# Side-chain replacements in an antibody against MsrA

The target is bacterial peptide methionine sulfoxide reductase, MsrA, an enzyme that repairs oxidized methionine. The site considered here is a patch of helices and loops bearing aromatic, polar and charged side chains.

Target sequence: MIRHLLPLLFVSLAACAKPDTTESTNMETKAKTELATFGAGCFWCVEAVFEGLDGVHDVQSGYMGGEVKDPTYREICSGLTGHAEVIQIQFDPETVSYETLLDWLWRSHDPTTLNRQGADTGTQYRSAIFTHSDVQQKAAEASKIAAQPAFKDPIVTEITPASTFYPAEAYHQDYYKLNPNAPYCQVVIKPKLKKLELE

Starting antibody Fv: VH: EVQLVESGGGLVQPGRSLRLSCTASGFTFSKSWMDWVRQAPGKGLEWVAEIGRKDAPYHTEYAESVKGRFTISRDDSKSIVYLQMNSLRTEDTALYYCTRLFYPETGPPILGGFDVWGKGTTVTVSS VL: DIQMTQSPSSVSASVGDRVTITCRASQSINSYLNWYQQKPGKAPKLLIYKASNLQSGVPSRFSGSGSGTDFTLTISSLQPEDFASYFCQQDRDPVITFGGGTKVEME

This is the structural model for those sequences.
Amino acid sequence: MIRHLLPLLFVSLAACAKPDTTESTNMETKAKTELATFGAGCFWCVEAVFEGLDGVHDVQSGYMGGEVKDPTYREICSGLTGHAEVIQIQFDPETVSYETLLDWLWRSHDPTTLNRQGADTGTQYRSAIFTHSDVQQKAAEASKIAAQPAFKDPIVTEITPASTFYPAEAYHQDYYKLNPNAPYCQVVIKPKLKKLELE
Amino acid sequence: EVQLVESGGGLVQPGRSLRLSCTASGFTFSKSWMDWVRQAPGKGLEWVAEIGRKDAPYHTEYAESVKGRFTISRDDSKSIVYLQMNSLRTEDTALYYCTRLFYPETGPPILGGFDVWGKGTTVTVSS
Amino acid sequence: DIQMTQSPSSVSASVGDRVTITCRASQSINSYLNWYQQKPGKAPKLLIYKASNLQSGVPSRFSGSGSGTDFTLTISSLQPEDFASYFCQQDRDPVITFGGGTKVEME
Repeated sequence: MIRHLLPLLFVSLAACAKPDTTESTNMETKAKTELATFGAGCFWCVEAVFEGLDGVHDVQSGYMGGEVKDPTYREICSGLTGHAEVIQIQFDPETVSYETLLDWLWRSHDPTTLNRQGADTGTQYRSAIFTHSDVQQKAAEASKIAAQPAFKDPIVTEITPASTFYPAEAYHQDYYKLNPNAPYCQVVIKPKLKKLELE
Repeated sequence: EVQLVESGGGLVQPGRSLRLSCTASGFTFSKSWMDWVRQAPGKGLEWVAEIGRKDAPYHTEYAESVKGRFTISRDDSKSIVYLQMNSLRTEDTALYYCTRLFYPETGPPILGGFDVWGKGTTVTVSS
Repeated sequence: DIQMTQSPSSVSASVGDRVTITCRASQSINSYLNWYQQKPGKAPKLLIYKASNLQSGVPSRFSGSGSGTDFTLTISSLQPEDFASYFCQQDRDPVITFGGGTKVEME
């Protein structure tokens, strides 16, 4: 059913004011959290998957991996910046492991399609793991190998050290939470969350 | 040669509708973003609307002055971008240009700026 | 919306003159500023993108500078074909806006 839902029908983005979500747990996140950064297609969808997980304190949508500094969403959508759409996850490793986050990553997207996620084609939609340490690098490489039997085609996910994270514009943050009735949310995100048993 | 050819303009009364078309040739239309820019007689340039390519996925934006009244769309199989203009007002009177944006095959990619323009089609809204 | 204020609205100049046109944004647009030339009865032509990058085929007498809110287009030695109107345009925001234009005309 998700495969028949064309993203082209979402031809307009509503410019909405988003509430500030920083109220939650700023003291806890400071003391014992770790960062994870993933690209897995449209970051609205990826954000919705991870923001509901126990041990995830914050999820920010943004851009990483290209050479254009301070890119705009419009530039990213051109496919010419070299950046991936990413989420950056602040998590408590005592509550959820990096390896558990990787398992959710493999379950939540098609990692076998180079520079594409479903109908979304372009380098900005590539499957990518941006690692914040050698420990994460090794964990990601091991997880990729372990995940391969679940997929008929080879996993093409890029695994590379994290570079500068550029936060996306405020209206991109918490998009599903703030816009649950938007067409993309109803047609693409909500079915994915139901399939993953997150709603 | 690279060309954008607009059509569909004319004289209409306020409250009526028109649909503009822009036919592209000489480049791979499906790889570019497309915009409409208008110019009222003797006035400056005003951006109207934008539509991304399939993988953006067909992202649209509109000037506040036309939001809710105008709809941009495209048909990649025919290399045409459209502007459906409803509830027309006298202040919509202008020469309407079709423009190309973010075309990747210009050598070094251009990250902004309208690098190809049509000659425009005139819309006159008067009673 | 980001307002773009262009000055002067017109300039009278002679061939060989140095011409400077300014554009000011109502808030920072970093370097997301483009310049266009428009001759009477013709469509605009892209001159400069991202504040300072010359479009292919544009003569080197044209240059752009600035970042943030204040931008300048300079024609170092005006040629007869440079009598035209010039427009700045920001694309920092999803909603694109143009300056009001500057007409460069023969003295």

Residues are numbered sequentially along each chain, not by an antibody convention. All structures and effects on binding are a prediction model's estimates, not measurements. Each design is compared with the baseline, the best sequence so far.

## 1. Heavy-chain W33R

The starting antibody has no reliable pose, so the partners of its CDR-H1 residue W33 are unknown. Can you tell whether W33R improves affinity?

No improvement is predicted: affinity drops. The variant's placement is also uncertain, so contacts cannot explain the cost of trading an aromatic ring for a positive charge.

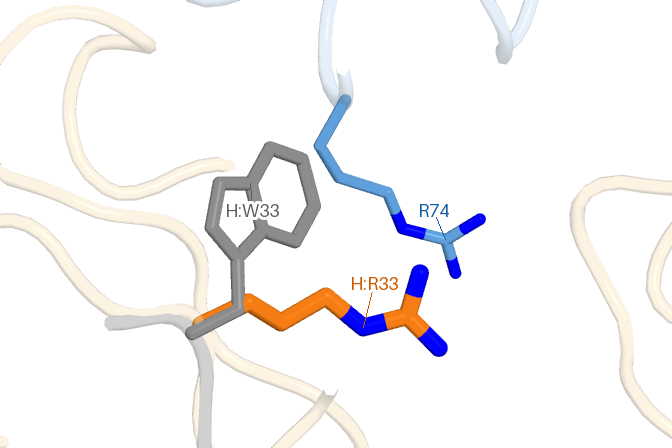
Heavy-chain W33R near target R74, with the old binder laid onto the new pose, the old side chain gray, the new one orange and the target blue. Each close-up shows one of several predicted models, with close polar atoms joined by dashes; the text follows the consensus of the predictions, so the two can differ.

## 2. Heavy-chain E50H

The acidic E50 in CDR-H2 has no assignable contacts in the baseline. Would the E50H variant be a stronger or a weaker candidate?

Weaker, the model suggests. Histidine removes a negative charge, but neither pose is firm enough to show what that changes.

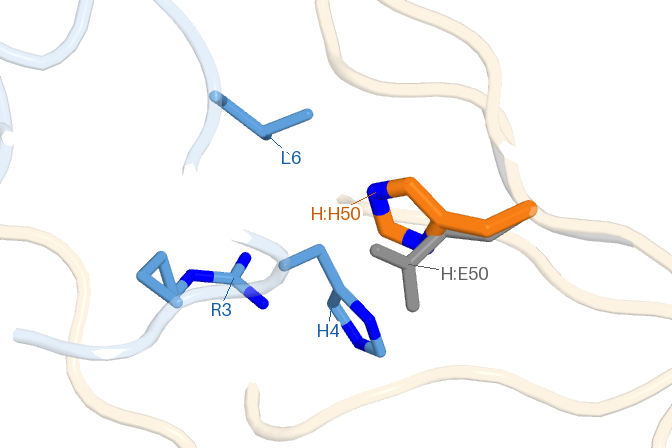
Heavy-chain E50H near target R3, H4 and L6, with the old binder overlaid on the new pose.

## 3. Heavy-chain D55F and light-chain Y32L

D55 lies in CDR-H2 and Y32 in CDR-L1, both without known partners. How does predicted affinity change when both become hydrophobic?

Predicted affinity falls. The pose stays unresolved, and neither replacement can be blamed separately.

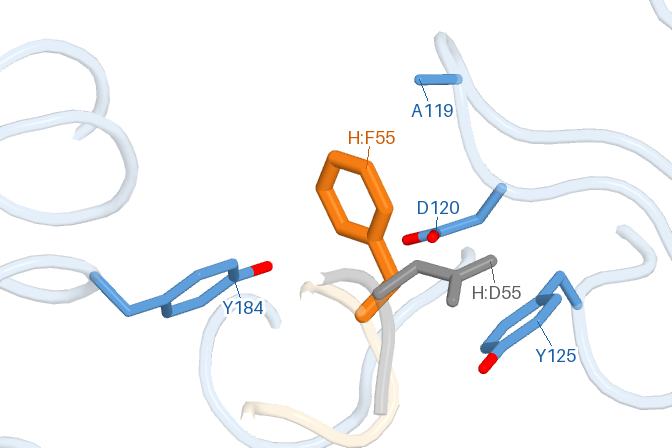
Heavy-chain D55F near target D120, Y125 and Y184, with the old binder overlaid on the new pose.

## 4. Light-chain Y32F

This replacement removes only the hydroxyl of Y32, whose contacts remain uncertain. Is it true that binding would be unaffected?

No, binding is expected to drop. A polar group may be useful here, though there is no trustworthy pose to support that inference.

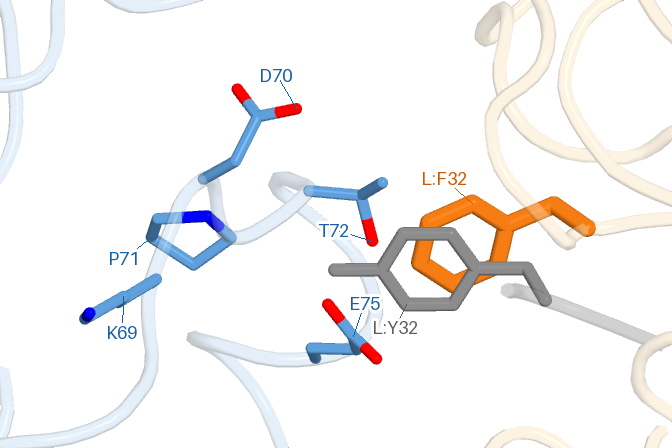
Light-chain Y32F near target D70, T72 and E75.

## 5. Heavy-chain A56M

The small A56 in CDR-H2, also without defined partners, becomes a long, flexible methionine. Does this improve binding?

No, it makes predicted binding worse. The added bulk may be hard to accommodate, but the placement is too doubtful to tell.

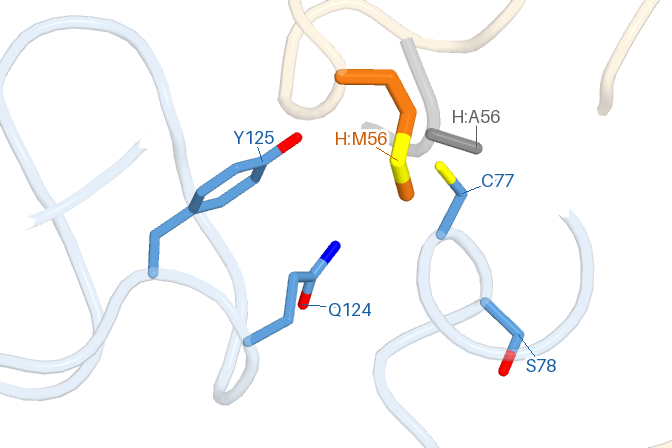
Heavy-chain A56M near target C77, S78, Q124 and Y125.

## 6. Light-chain K50Y

What K50 touches from CDR-L2 is unclear. Could you say whether an aromatic tyrosine in its place improves affinity?

It does not; computed affinity drops. The antibody still lacks a dependable pose, leaving the cause open.

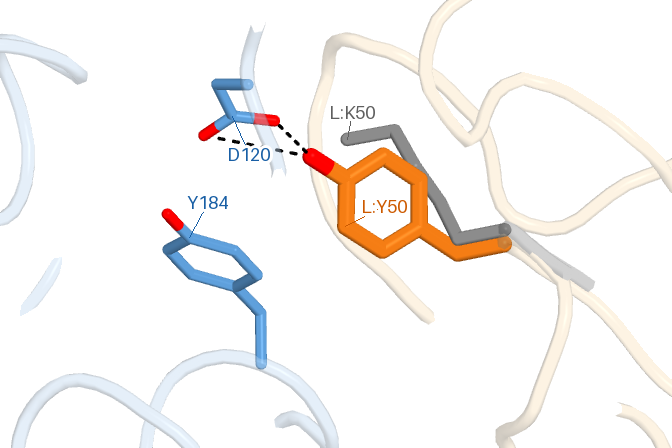
Light-chain K50Y near target D120 and Y184, with the old binder overlaid on the new pose.

## 7. Heavy-chain W33V and light-chain D91I

Branched hydrophobic residues replace W33 in CDR-H1 and D91 in CDR-L3, neither of which has established contacts. Is this a stronger or a weaker candidate?

Weaker, according to the prediction, and again without a clear pose. Both designs lacking heavy-chain W33 fare worse, hinting that its ring matters, although light-chain D91I could be responsible here.

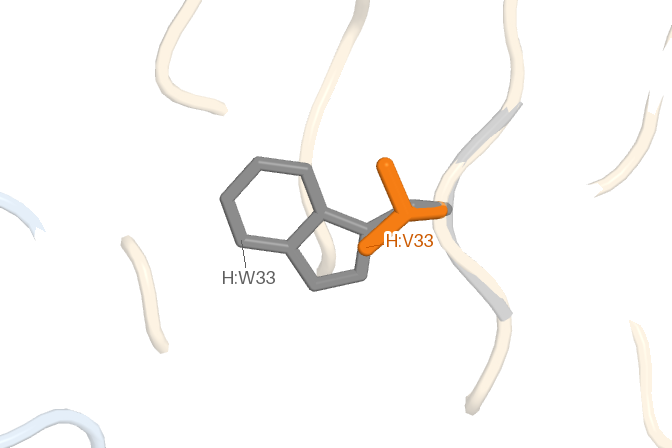
Heavy-chain W33V, with the old binder overlaid on the new pose and no target residue close enough to draw.

## 8. Heavy-chain P57H

The baseline is still the starting antibody, in which P57 of CDR-H2 cannot be placed against the target. What change in predicted affinity follows P57H?

Predicted affinity rises sharply, and this design becomes the baseline. The antibody now has a credible pose, with heavy-chain H57 nestled against target C42, W44 and Y184 and hydrogen-bonded to target D120.

Histidine probably suits this spot because its flat ring can meet aromatic neighbors while a ring nitrogen engages the acid. Removing proline's backbone constraint may also help the loop fit.

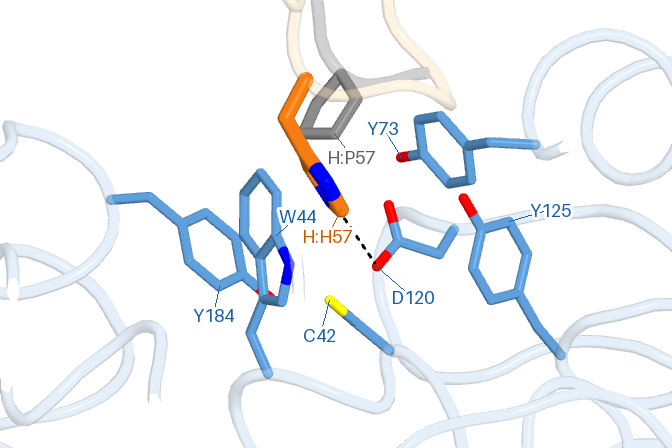
Heavy-chain P57H among target C42, W44, D120 and Y184, with the old binder overlaid on the new pose.

## 9. Light-chain Y32K and D91V

In the new baseline, light-chain Y32 rests against target T72 and E75 and hydrogen-bonds to E75. Light-chain D91 makes a backbone hydrogen bond to target R74. Would replacing both leave binding unaffected?

No, modelled binding rises, and both replacements are kept. Light-chain K32 forms a salt bridge with target E75, contacts D70 and T72, and hydrogen-bonds to the D70 backbone. Light-chain V91 only grazes target T72 and R74.

Target D70 also gains a hydrogen bond from light-chain N30 and a salt bridge from light-chain R92. In exchange, R92 leaves target T72, and light-chain K50 loses its bridge to target E75. Lysine plausibly complements this acidic patch better than tyrosine, phenylalanine or leucine, but its contribution cannot be separated from the valine's.

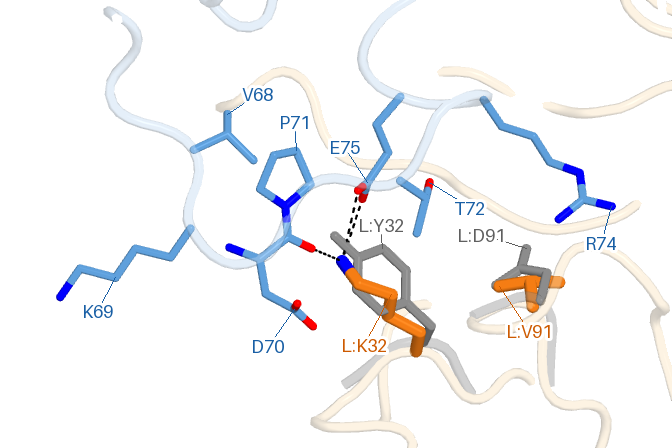
Light-chain Y32K and D91V near target D70, T72, R74 and E75.

## 10. Heavy-chain H57R

H57 sits against target C42, W44 and Y184 and hydrogen-bonds to D120. Does arginine improve binding?

No, predicted binding worsens. Arginine keeps those three packing partners, hydrogen-bonds to target Y73 and forms a salt bridge with target E85. However, the D120 bond disappears, and heavy-chain L101 loses touch with target R74. A compact ring may fit better than a long charged chain, even one that finds new partners.

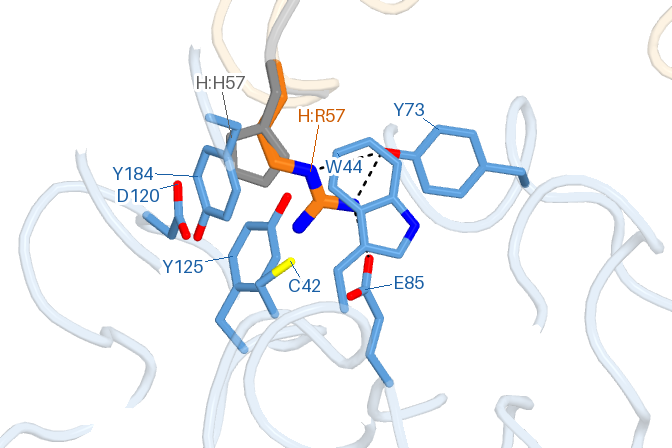
Heavy-chain H57R among target C42, W44, Y73, E85, D120 and Y184.

## 11. Heavy-chain E50Y

E50 now lies against target R74 and forms a salt bridge with it. Can you tell whether E50Y improves affinity?

Affinity is predicted to drop. Tyrosine still touches R74 but cannot pair with its charge. Heavy-chain D35 bridges to R74 instead, and heavy-chain H59 meets target H172.

Other contacts vanish: heavy-chain A56 with target Y73, the packing of light-chain K32 against target D70, and light-chain D93's backbone hydrogen bond to target R74. The larger, neutral ring likely both sacrifices a well-placed charge and disturbs the surrounding fit.

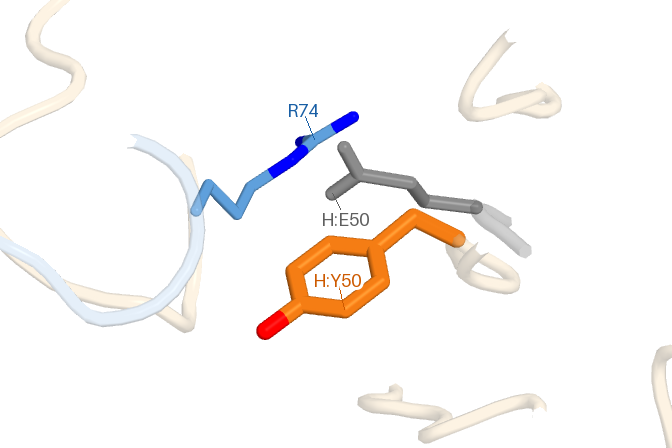
Heavy-chain E50Y beside target R74.

## 12. Heavy-chain D55N

D55 makes a backbone hydrogen bond to target Y125. Would the similarly sized asparagine give a stronger or a weaker candidate?

Stronger, by the model's estimate, and D55N joins the baseline. N55 retains that bond and adds one to the backbone of target C77, although heavy-chain L101 loses its contact with target R74.

Unlike a charged aspartate, an amide can donate a hydrogen bond to a backbone carbonyl, which may explain the gain. The phenylalanine in design 3 also removes the charge but offers no such donor.

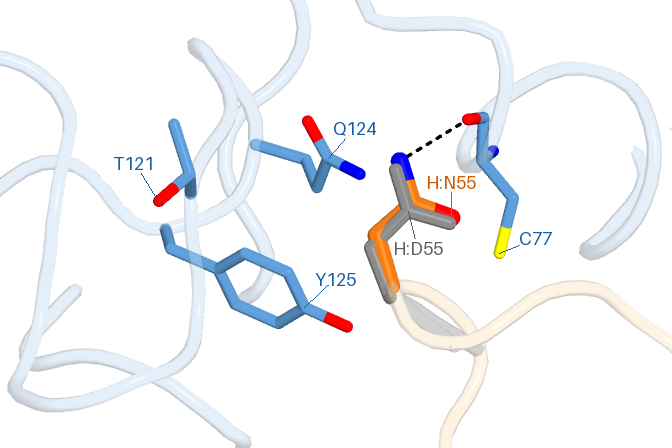
Heavy-chain D55N near target C77, T121, Q124 and Y125.

## 13. Light-chain R92Y

R92 in CDR-L3 forms a salt bridge with target D70. Is it true that tyrosine would leave binding unchanged?

No, computed binding drops. Tyrosine merely brushes target T72, which is probably too little to make up for the lost charge pair.

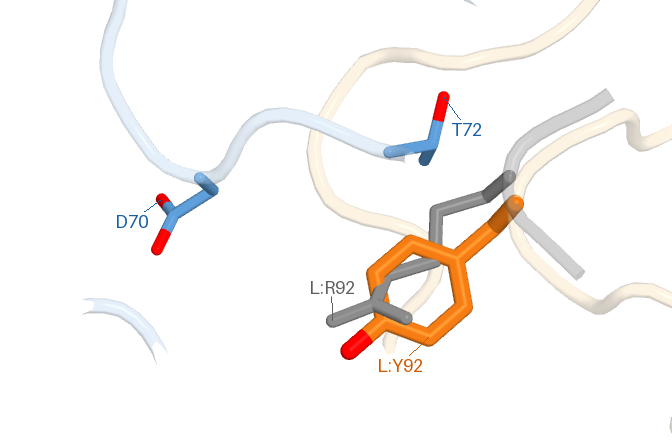
Light-chain R92Y near target D70 and T72.

## 14. Heavy-chain H57K and P109Y

H57 now contacts target C42, W44, D120, Y125 and Y184, keeping its hydrogen bond to D120. P109 in CDR-H3 leans on target V68 and L80. Does replacing both improve binding?

No, the prediction is worse. Heavy-chain K57 still touches target C42, W44 and Y184, forms a salt bridge with D120 and hydrogen-bonds to Y125. Heavy-chain Y109 finds no lasting partner. The loss of histidine's ring, of proline's hydrophobic contacts, or of both could account for the decline.

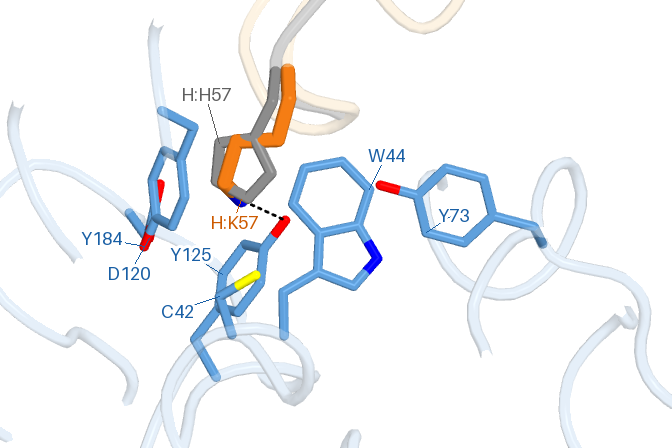
Heavy-chain H57K among target C42, W44, D120, Y125 and Y184.

## What this target wants from a binder

Design 12 is the best overall, with predicted binding far better than the start's. It carries heavy-chain D55N and P57H with light-chain Y32K and D91V.

Its sequence: VH: EVQLVESGGGLVQPGRSLRLSCTASGFTFSKSWMDWVRQAPGKGLEWVAEIGRKNAHYHTEYAESVKGRFTISRDDSKSIVYLQMNSLRTEDTALYYCTRLFYPETGPPILGGFDVWGKGTTVTVSS VL: DIQMTQSPSSVSASVGDRVTITCRASQSINSKLNWYQQKPGKAPKLLIYKASNLQSGVPSRFSGSGSGTDFTLTISSLQPEDFASYFCQQVRDPVITFGGGTKVEME

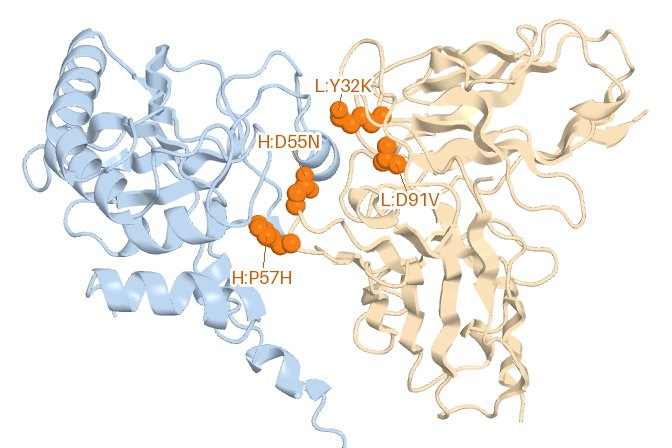
The whole final complex, with the target pale blue, the antibody pale orange and side chains that differ from the start as orange spheres.

The predictions most clearly favor histidine at heavy-chain 57, where it meets target C42, W44, Y125 and Y184 and bonds to D120. Nearby, they prefer a neutral hydrogen-bond donor at heavy-chain 55 and a small residue at 56, both beside target C77.

Around target R74, they favor an acid at heavy-chain 50 and, less certainly, tryptophan at heavy-chain 33. The acidic target residues D70 and E75 appear best served by positive side chains at light-chain 32 and 92, though the lysine at 32 is tested only together with valine at 91. Heavy-chain P109 supplies modelled hydrophobic contact with target V68 and L80.

The predictions discourage long basic side chains at heavy-chain 57 and trading the salt bridges at heavy-chain 50 or light-chain 92 for aromatic bulk.